The starting design is a 94-residue minibinder directed at a DksA C4-type domain-containing protein from Streptomyces. Every structure and binding outcome described here is a prediction, and none comes from measurement.

Target sequence: MLAVSERVTGLNGAPDQTIWHKPVGRIVDEWQNIACSAEEGILSPRAKEDVPIRLDRENEAWCPDCLNLHRQQRRATTQEPPR

Starting design: GGNYYYYSIEDFPEFKSFEEWIKEVERIIREEPSPYALFELLQAAMAKAAKDLGLSKEELINAIRKAVENAPPERKKVAEKVLKRLVKVMKYNQ

The binder sits mainly on its second and fourth helices. From helix 2, Gln43 hydrogen-bonds to the backbone of target Arg7 and Thr9, while Tyr36 and Phe39 rest against target Leu43. From helix 4, Arg85 and Lys88 pair with target glutamates, and Val89, Met90 and Tyr92 cover a patch formed by target Val8, Leu11 and Ile19. Each new design is compared with the best so far, the incumbent.

## Design 1: P35Y

P35Y is predicted to bind more weakly. Binder Pro35, in helix 2, only grazes target Glu30 and Leu43, and with tyrosine there the model finds no reliable pose. The ring may be too bulky, or the helix may miss proline's rigidity.

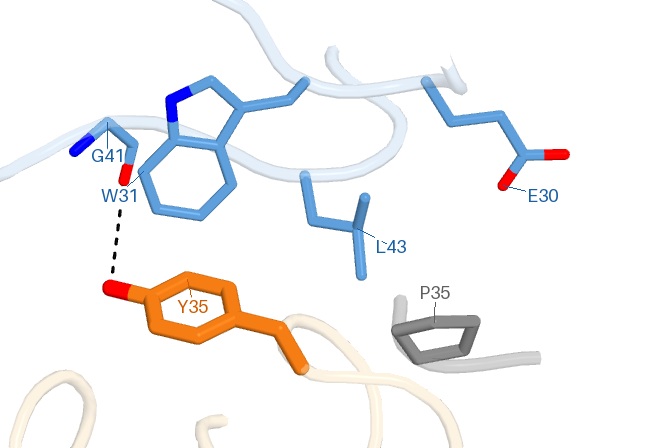
P35Y near target Glu30, Trp31 and Leu43, with the old side chain gray, the new one orange and the target's residues blue. Dashes in these pictures mark polar contacts in a single prediction; only those that persist from model to model count as bonds in the text.

## Design 2: Q43A and V82A

Together, Q43A and V82A give a large predicted loss, and the binder can no longer be placed with confidence. Alanine cannot make the hydrogen bonds of binder Gln43, and it shortens Val82, which lies against target Leu43. Either truncation could be responsible.

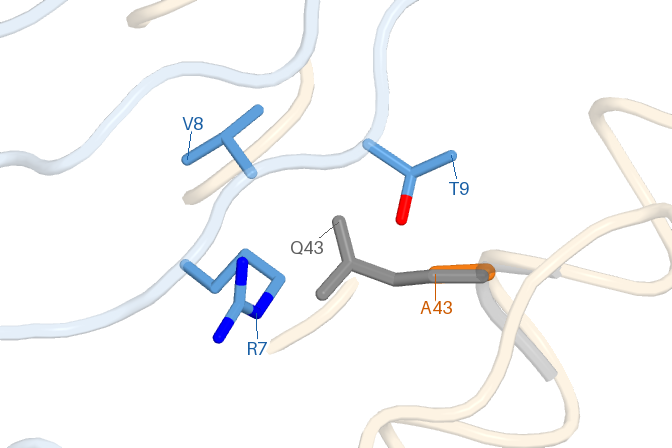
Q43A beside target Arg7, Val8 and Thr9, with the variant laid onto the earlier design's pose.

## Design 3: V82Y

V82Y makes a poorer predicted binder, again with an uncertain pose. The helix 4 valine offers a compact nonpolar surface to target Leu43, and a tyrosine probably needs more room than the site allows.

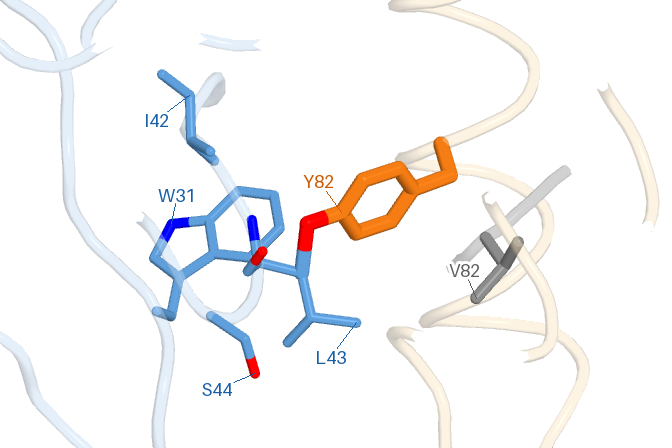
V82Y among target Trp31, Ile42, Leu43 and Ser44.

## Design 4: Q43R

Q43R is expected to reduce affinity sharply, and no dependable complex emerges. Glutamine's amide can both donate and accept hydrogen bonds along the target backbone. Arginine is longer, only donates, and would bring positive charge near target Arg7.

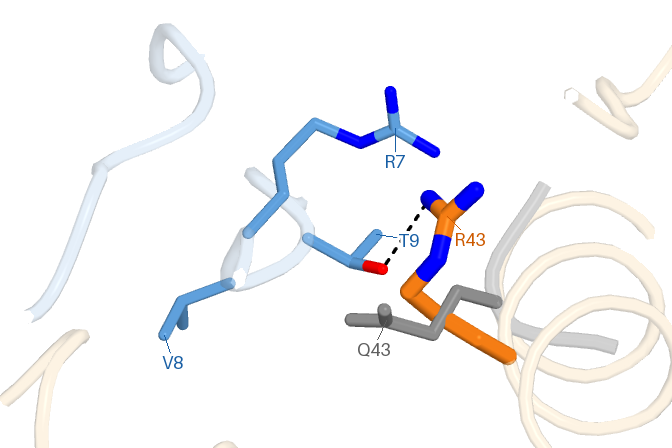
Q43R beside target Arg7, Val8 and Thr9.

## Design 5: E40M and Q43I

With E40M and Q43I, the design is much less likely to bind, by the model, and its placement is unresolved. Binder Glu40 only brushes target Arg7, whereas Gln43 makes backbone hydrogen bonds that isoleucine cannot. Suspicion falls on position 43, although this pair does not separate the effects.

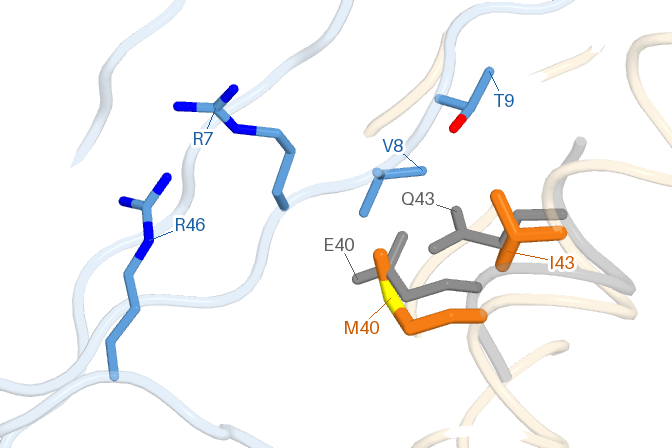
Q43I and E40M with target Arg7, Val8, Thr9 and Arg46.

## Design 6: Q43E and R85I

Q43E with R85I is a predicted loss, though the complex keeps a defined pose. Glutamate, shaped like glutamine, still hydrogen-bonds to target Thr9 but loses the bond to the Arg7 backbone. Binder Ile85 packs against target Trp31, Ile42 and Leu43, giving up arginine's salt bridges to target Glu6 and Glu40. Both replacements sacrifice polar contacts, so neither can be singled out.

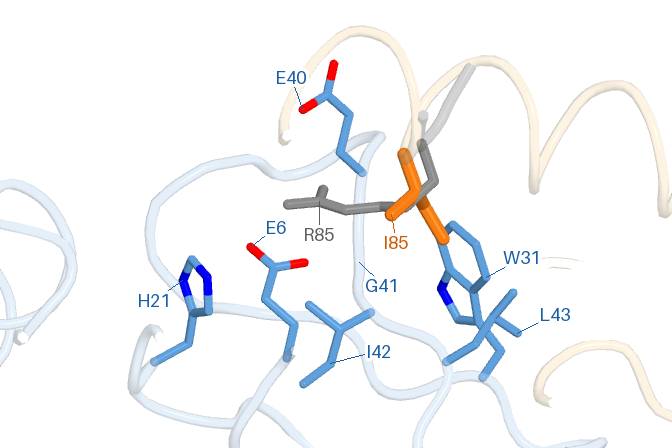
R85I among target Glu6, Trp31, Glu40, Ile42 and Leu43.

## Design 7: P35F and A44V

The combination of P35F and A44V is predicted to bind far more weakly and yields no trustworthy pose. Both helix 2 residues had little target contact, Pro35 with target Glu30 and Leu43, and Ala44 with target Thr9. Light contact evidently need not mean room for a larger side chain.

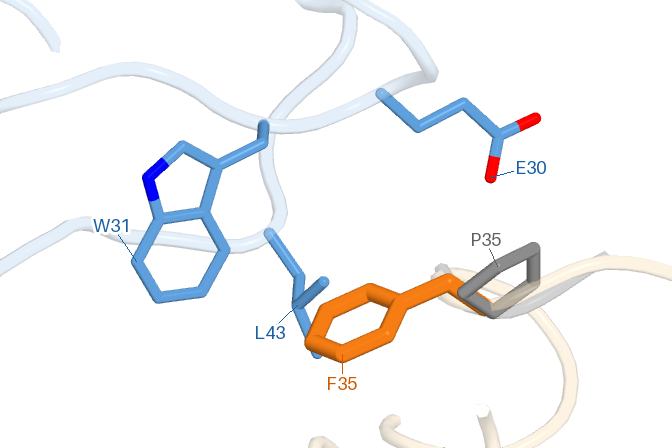
P35F near target Glu30, Trp31 and Leu43, with the variant laid onto the earlier design's pose.

## Design 8: Y36E and Q43R

Y36E with Q43R gives a much poorer predicted binder that the model cannot seat. Binder Tyr36 had covered target Leu43, Ser44 and Pro45 and hydrogen-bonded to Arg46. Glutamate seems ill suited to that packing, but Q43R alone already causes a large predicted loss.

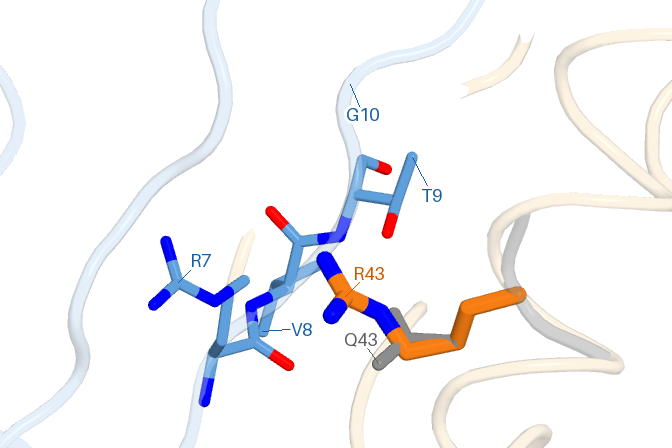
Q43R near target Arg7 through Gly10, with the variant laid onto the earlier design's pose.

## Design 9: Q43W and M90Y

Q43W and M90Y bring a steep predicted loss, with no settled binding mode. Rigid rings replace the binder's backbone-binding glutamine and the flexible methionine that lies on target Leu11. Crowding at either site is plausible.

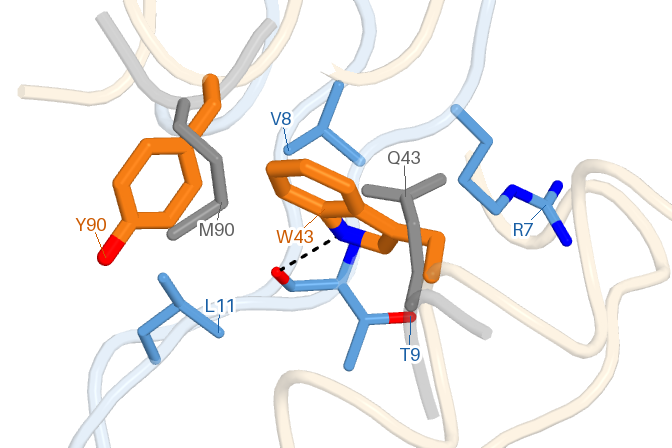
Q43W and M90Y with target Arg7, Val8, Thr9 and Leu11.

## Design 10: Y6R

Y6R is predicted to bind more tightly and becomes the incumbent. The binder's loop tyrosine had packed against target Arg7, and the new arginine puts a like charge close to it. Binder Tyr36 gains contact with target Glu30, but the contacts do not really explain the improvement.

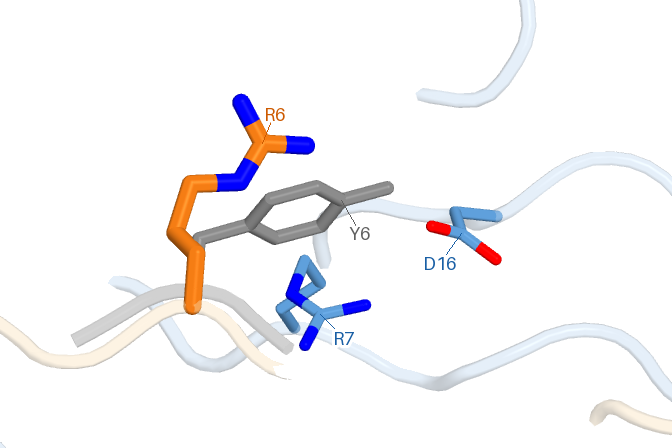
Y6R near target Arg7 and Asp16.

## Design 11: Q43I

On the new incumbent, Q43I alone is expected to reduce affinity greatly, and the pose becomes uncertain. Isoleucine could in principle pack against target Val8 and Thr9, but it cannot hydrogen-bond to their strand and loop. Nonpolar contact appears to be no substitute here.

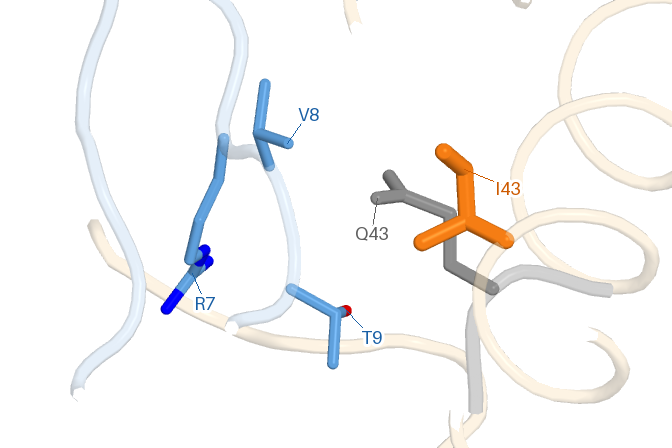
Q43I beside target Arg7, Val8 and Thr9.

## Design 12: S34T and K84L

S34T with K84L leaves predicted binding about the same and is not kept. Threonine loses the hydrogen bond from binder Ser34 to target Glu30, suggesting that this bond is dispensable. Binder Leu84, like the lysine before it, hardly reaches target Glu40.

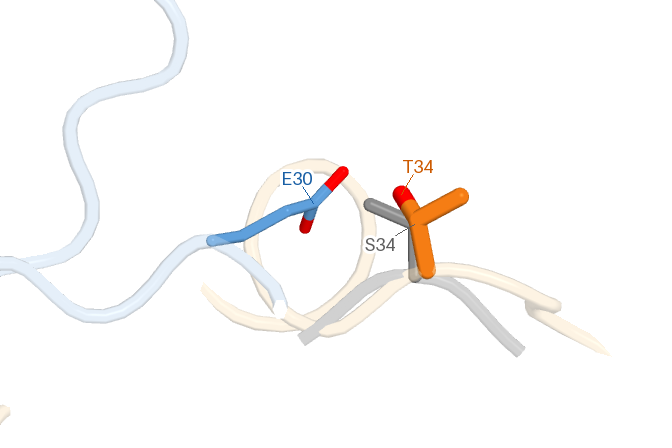
S34T beside target Glu30.

## Design 13: K81R and K84N

K81R and K84N are a predicted gain, and both join Y6R in the incumbent. Binder Arg81 keeps lysine's packing on target Trp31 and adds a hydrogen bond to the backbone of target Glu40, while Asn84 makes no lasting target contact. Binder Arg85 picks up Trp31 but loses its bond to target Gly41. The broad guanidinium group at position 81 is a plausible cause, though it is not tested alone.

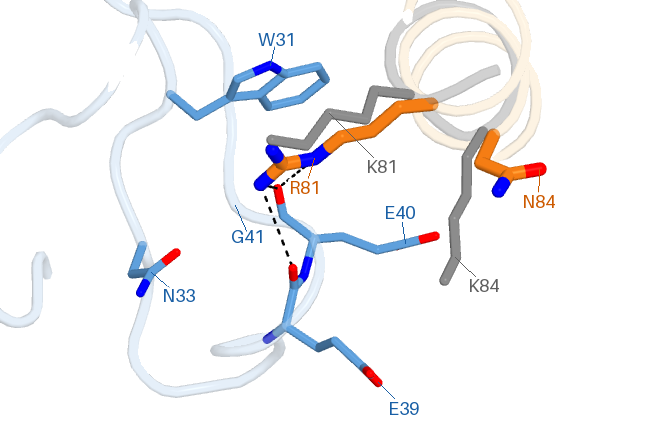
K81R and K84N near target Trp31, Glu39, Glu40 and Gly41.

## Design 14: E40V and R81A

E40V with R81A is less likely to bind, by the model. In the incumbent, binder Glu40 forms a salt bridge with target Arg7, which valine cannot maintain. Binder Ala81 still touches target Trp31 but lacks the hydrogen bond to the target backbone. Either missing polar contact could account for the decline.

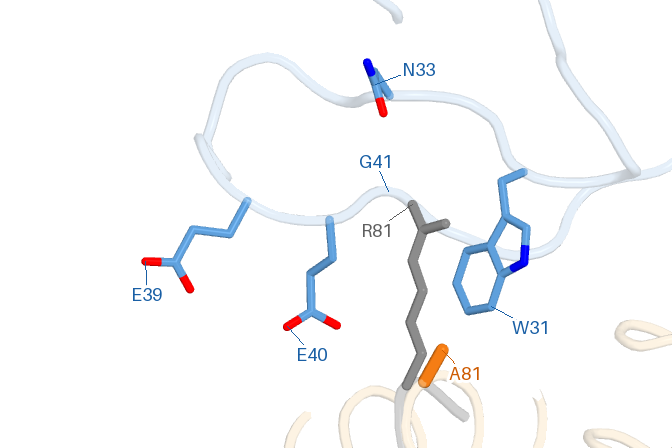
R81A near target Trp31, Glu39, Glu40 and Gly41.

## Design 15: K57G and R85A

K57G and R85A together are predicted to bind much more weakly. Glycine removes most of binder Lys57's contact with target Leu11 and may loosen helix 3. Alanine gives up Arg85's salt bridge to target Glu6 and its packing on Trp31 and Ile42. Binder Lys88 also loses its salt bridge to target Glu40.

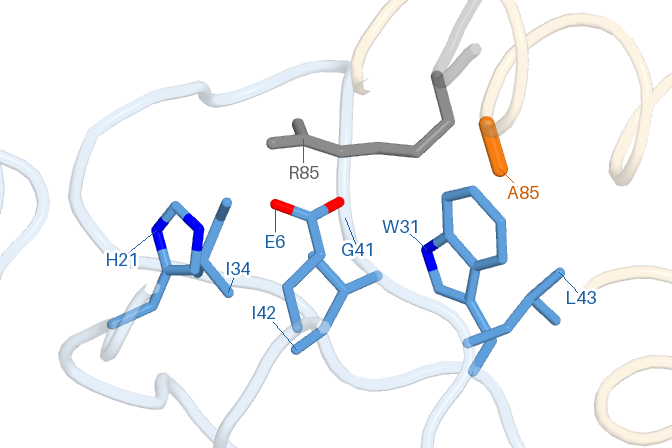
R85A among target Glu6, Trp31, Ile42 and Leu43.

## Design 16: K57L and N93S

K57L with N93S makes no appreciable difference to predicted affinity, so the incumbent stands. Both new residues still pack on target Leu11. Binder Ser93 bonds to that leucine backbone to backbone, and although asparagine's bond to target Thr9 is gone, the preserved covering of Leu11 may suffice.

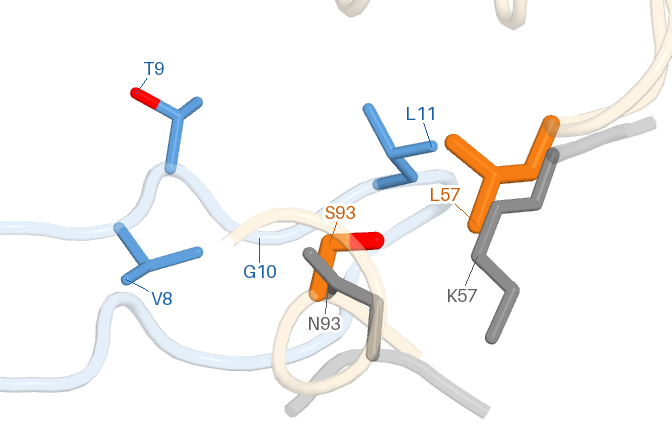
N93S and K57L along target Val8, Thr9, Gly10 and Leu11.

## Design 17: Y36H and R85L

Y36H and R85L give an essentially equal predicted binder and are not carried forward. Binder His36 preserves tyrosine's backbone bond to target Glu30 and its packing on Leu43 and Pro45. Binder Leu85 loses the salt bridge to target Glu6 but lies against Ile42 and Leu43. Well-fitted nonpolar contact may offset the missing charge.

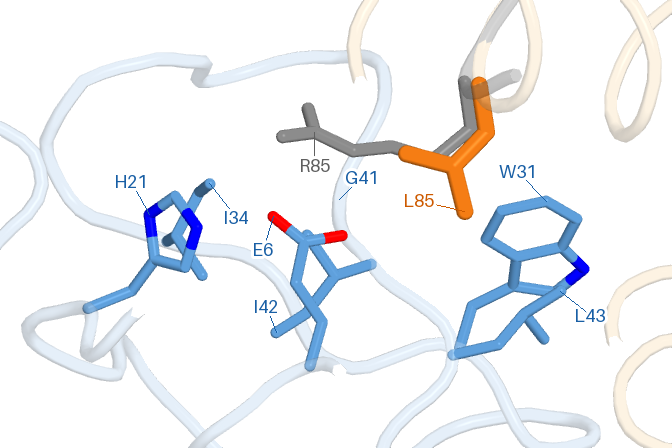
R85L among target Glu6, Trp31, Ile42 and Leu43.

## Design 18: R85F

R85F is a large predicted loss. Phenylalanine packs against target Glu6, Trp31, Ile42 and Leu43 but forms no salt bridge. Farther along the binder, Tyr92 loses its bond to target Gln17, and Asn93 lets go of target Leu11. Since leucine is tolerated in design 17, the rigid ring may be shifting helix 4, and lost charge is unlikely to be the whole story.

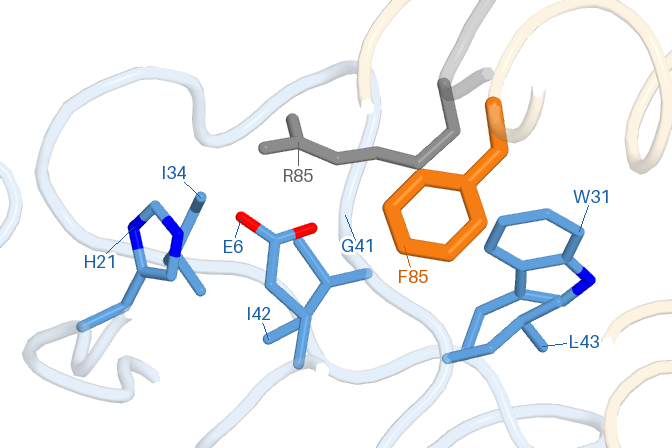
R85F among target Glu6, Trp31, Ile42 and Leu43.

## Design 19: R6Y and Y36L

R6Y with Y36L is expected to enhance affinity and becomes the incumbent. Restoring binder Tyr6 removes a positive charge near target Arg7 and Arg46, and the ring packs on Arg7 while hydrogen-bonding to Asp16. Binder Leu36 keeps the backbone bond to target Glu30 and covers Leu43, Ser44 and Pro45. Arginine was preferred at position 6 earlier, which hints at a role for leucine, but neither replacement is isolated here.

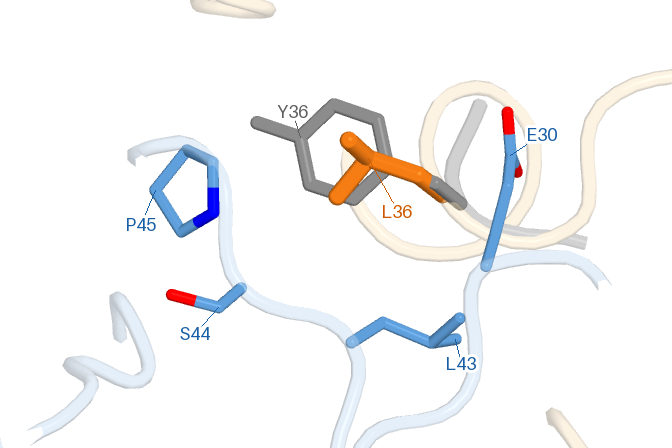
Y36L against target Glu30, Leu43, Ser44 and Pro45.

## What the target asks of a binder

Design 19 is the best overall. It differs from the start by Y36L, K81R and K84N, and is predicted to bind far more tightly, with a confidently modelled interface.

Final design: GGNYYYYSIEDFPEFKSFEEWIKEVERIIREEPSPLALFELLQAAMAKAAKDLGLSKEELINAIRKAVENAPPERKKVAERVLNRLVKVMKYNQ

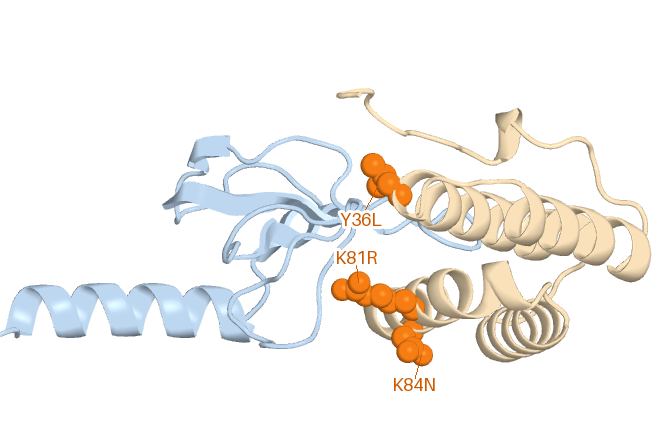
The final complex, with the target pale blue, the binder pale orange and the side chains that differ from the start as orange spheres.

Above all, the predictions favor glutamine at binder position 43, where its amide meets the backbone of target Arg7 and Thr9. Every design that replaces it fares worse. Around target Trp31, Leu43 and Pro45, they favor modest nonpolar side chains: Pro35, Leu36 and Val82. Binder Val89, Met90, Tyr92 and Asn93 cover the second patch, at target Val8, Leu11 and Ile19.

The preferred design also matches the target's charges. Binder Glu40 faces target Arg7, Arg85 and Lys88 meet the target's glutamates, and Arg81 lies on target Trp31. Leucine can serve at position 85, at least alongside His36, and positions 6, 34, 57, 84 and 93 allow some variation.

The predictions disfavor aromatic rings at binder positions 35, 82 and 85, and paired replacements that strip side-chain contacts from 40 and 81 or from 57 and 85. On this target, added bulk is no substitute for a side chain that fits its site and keeps the backbone hydrogen bonds intact.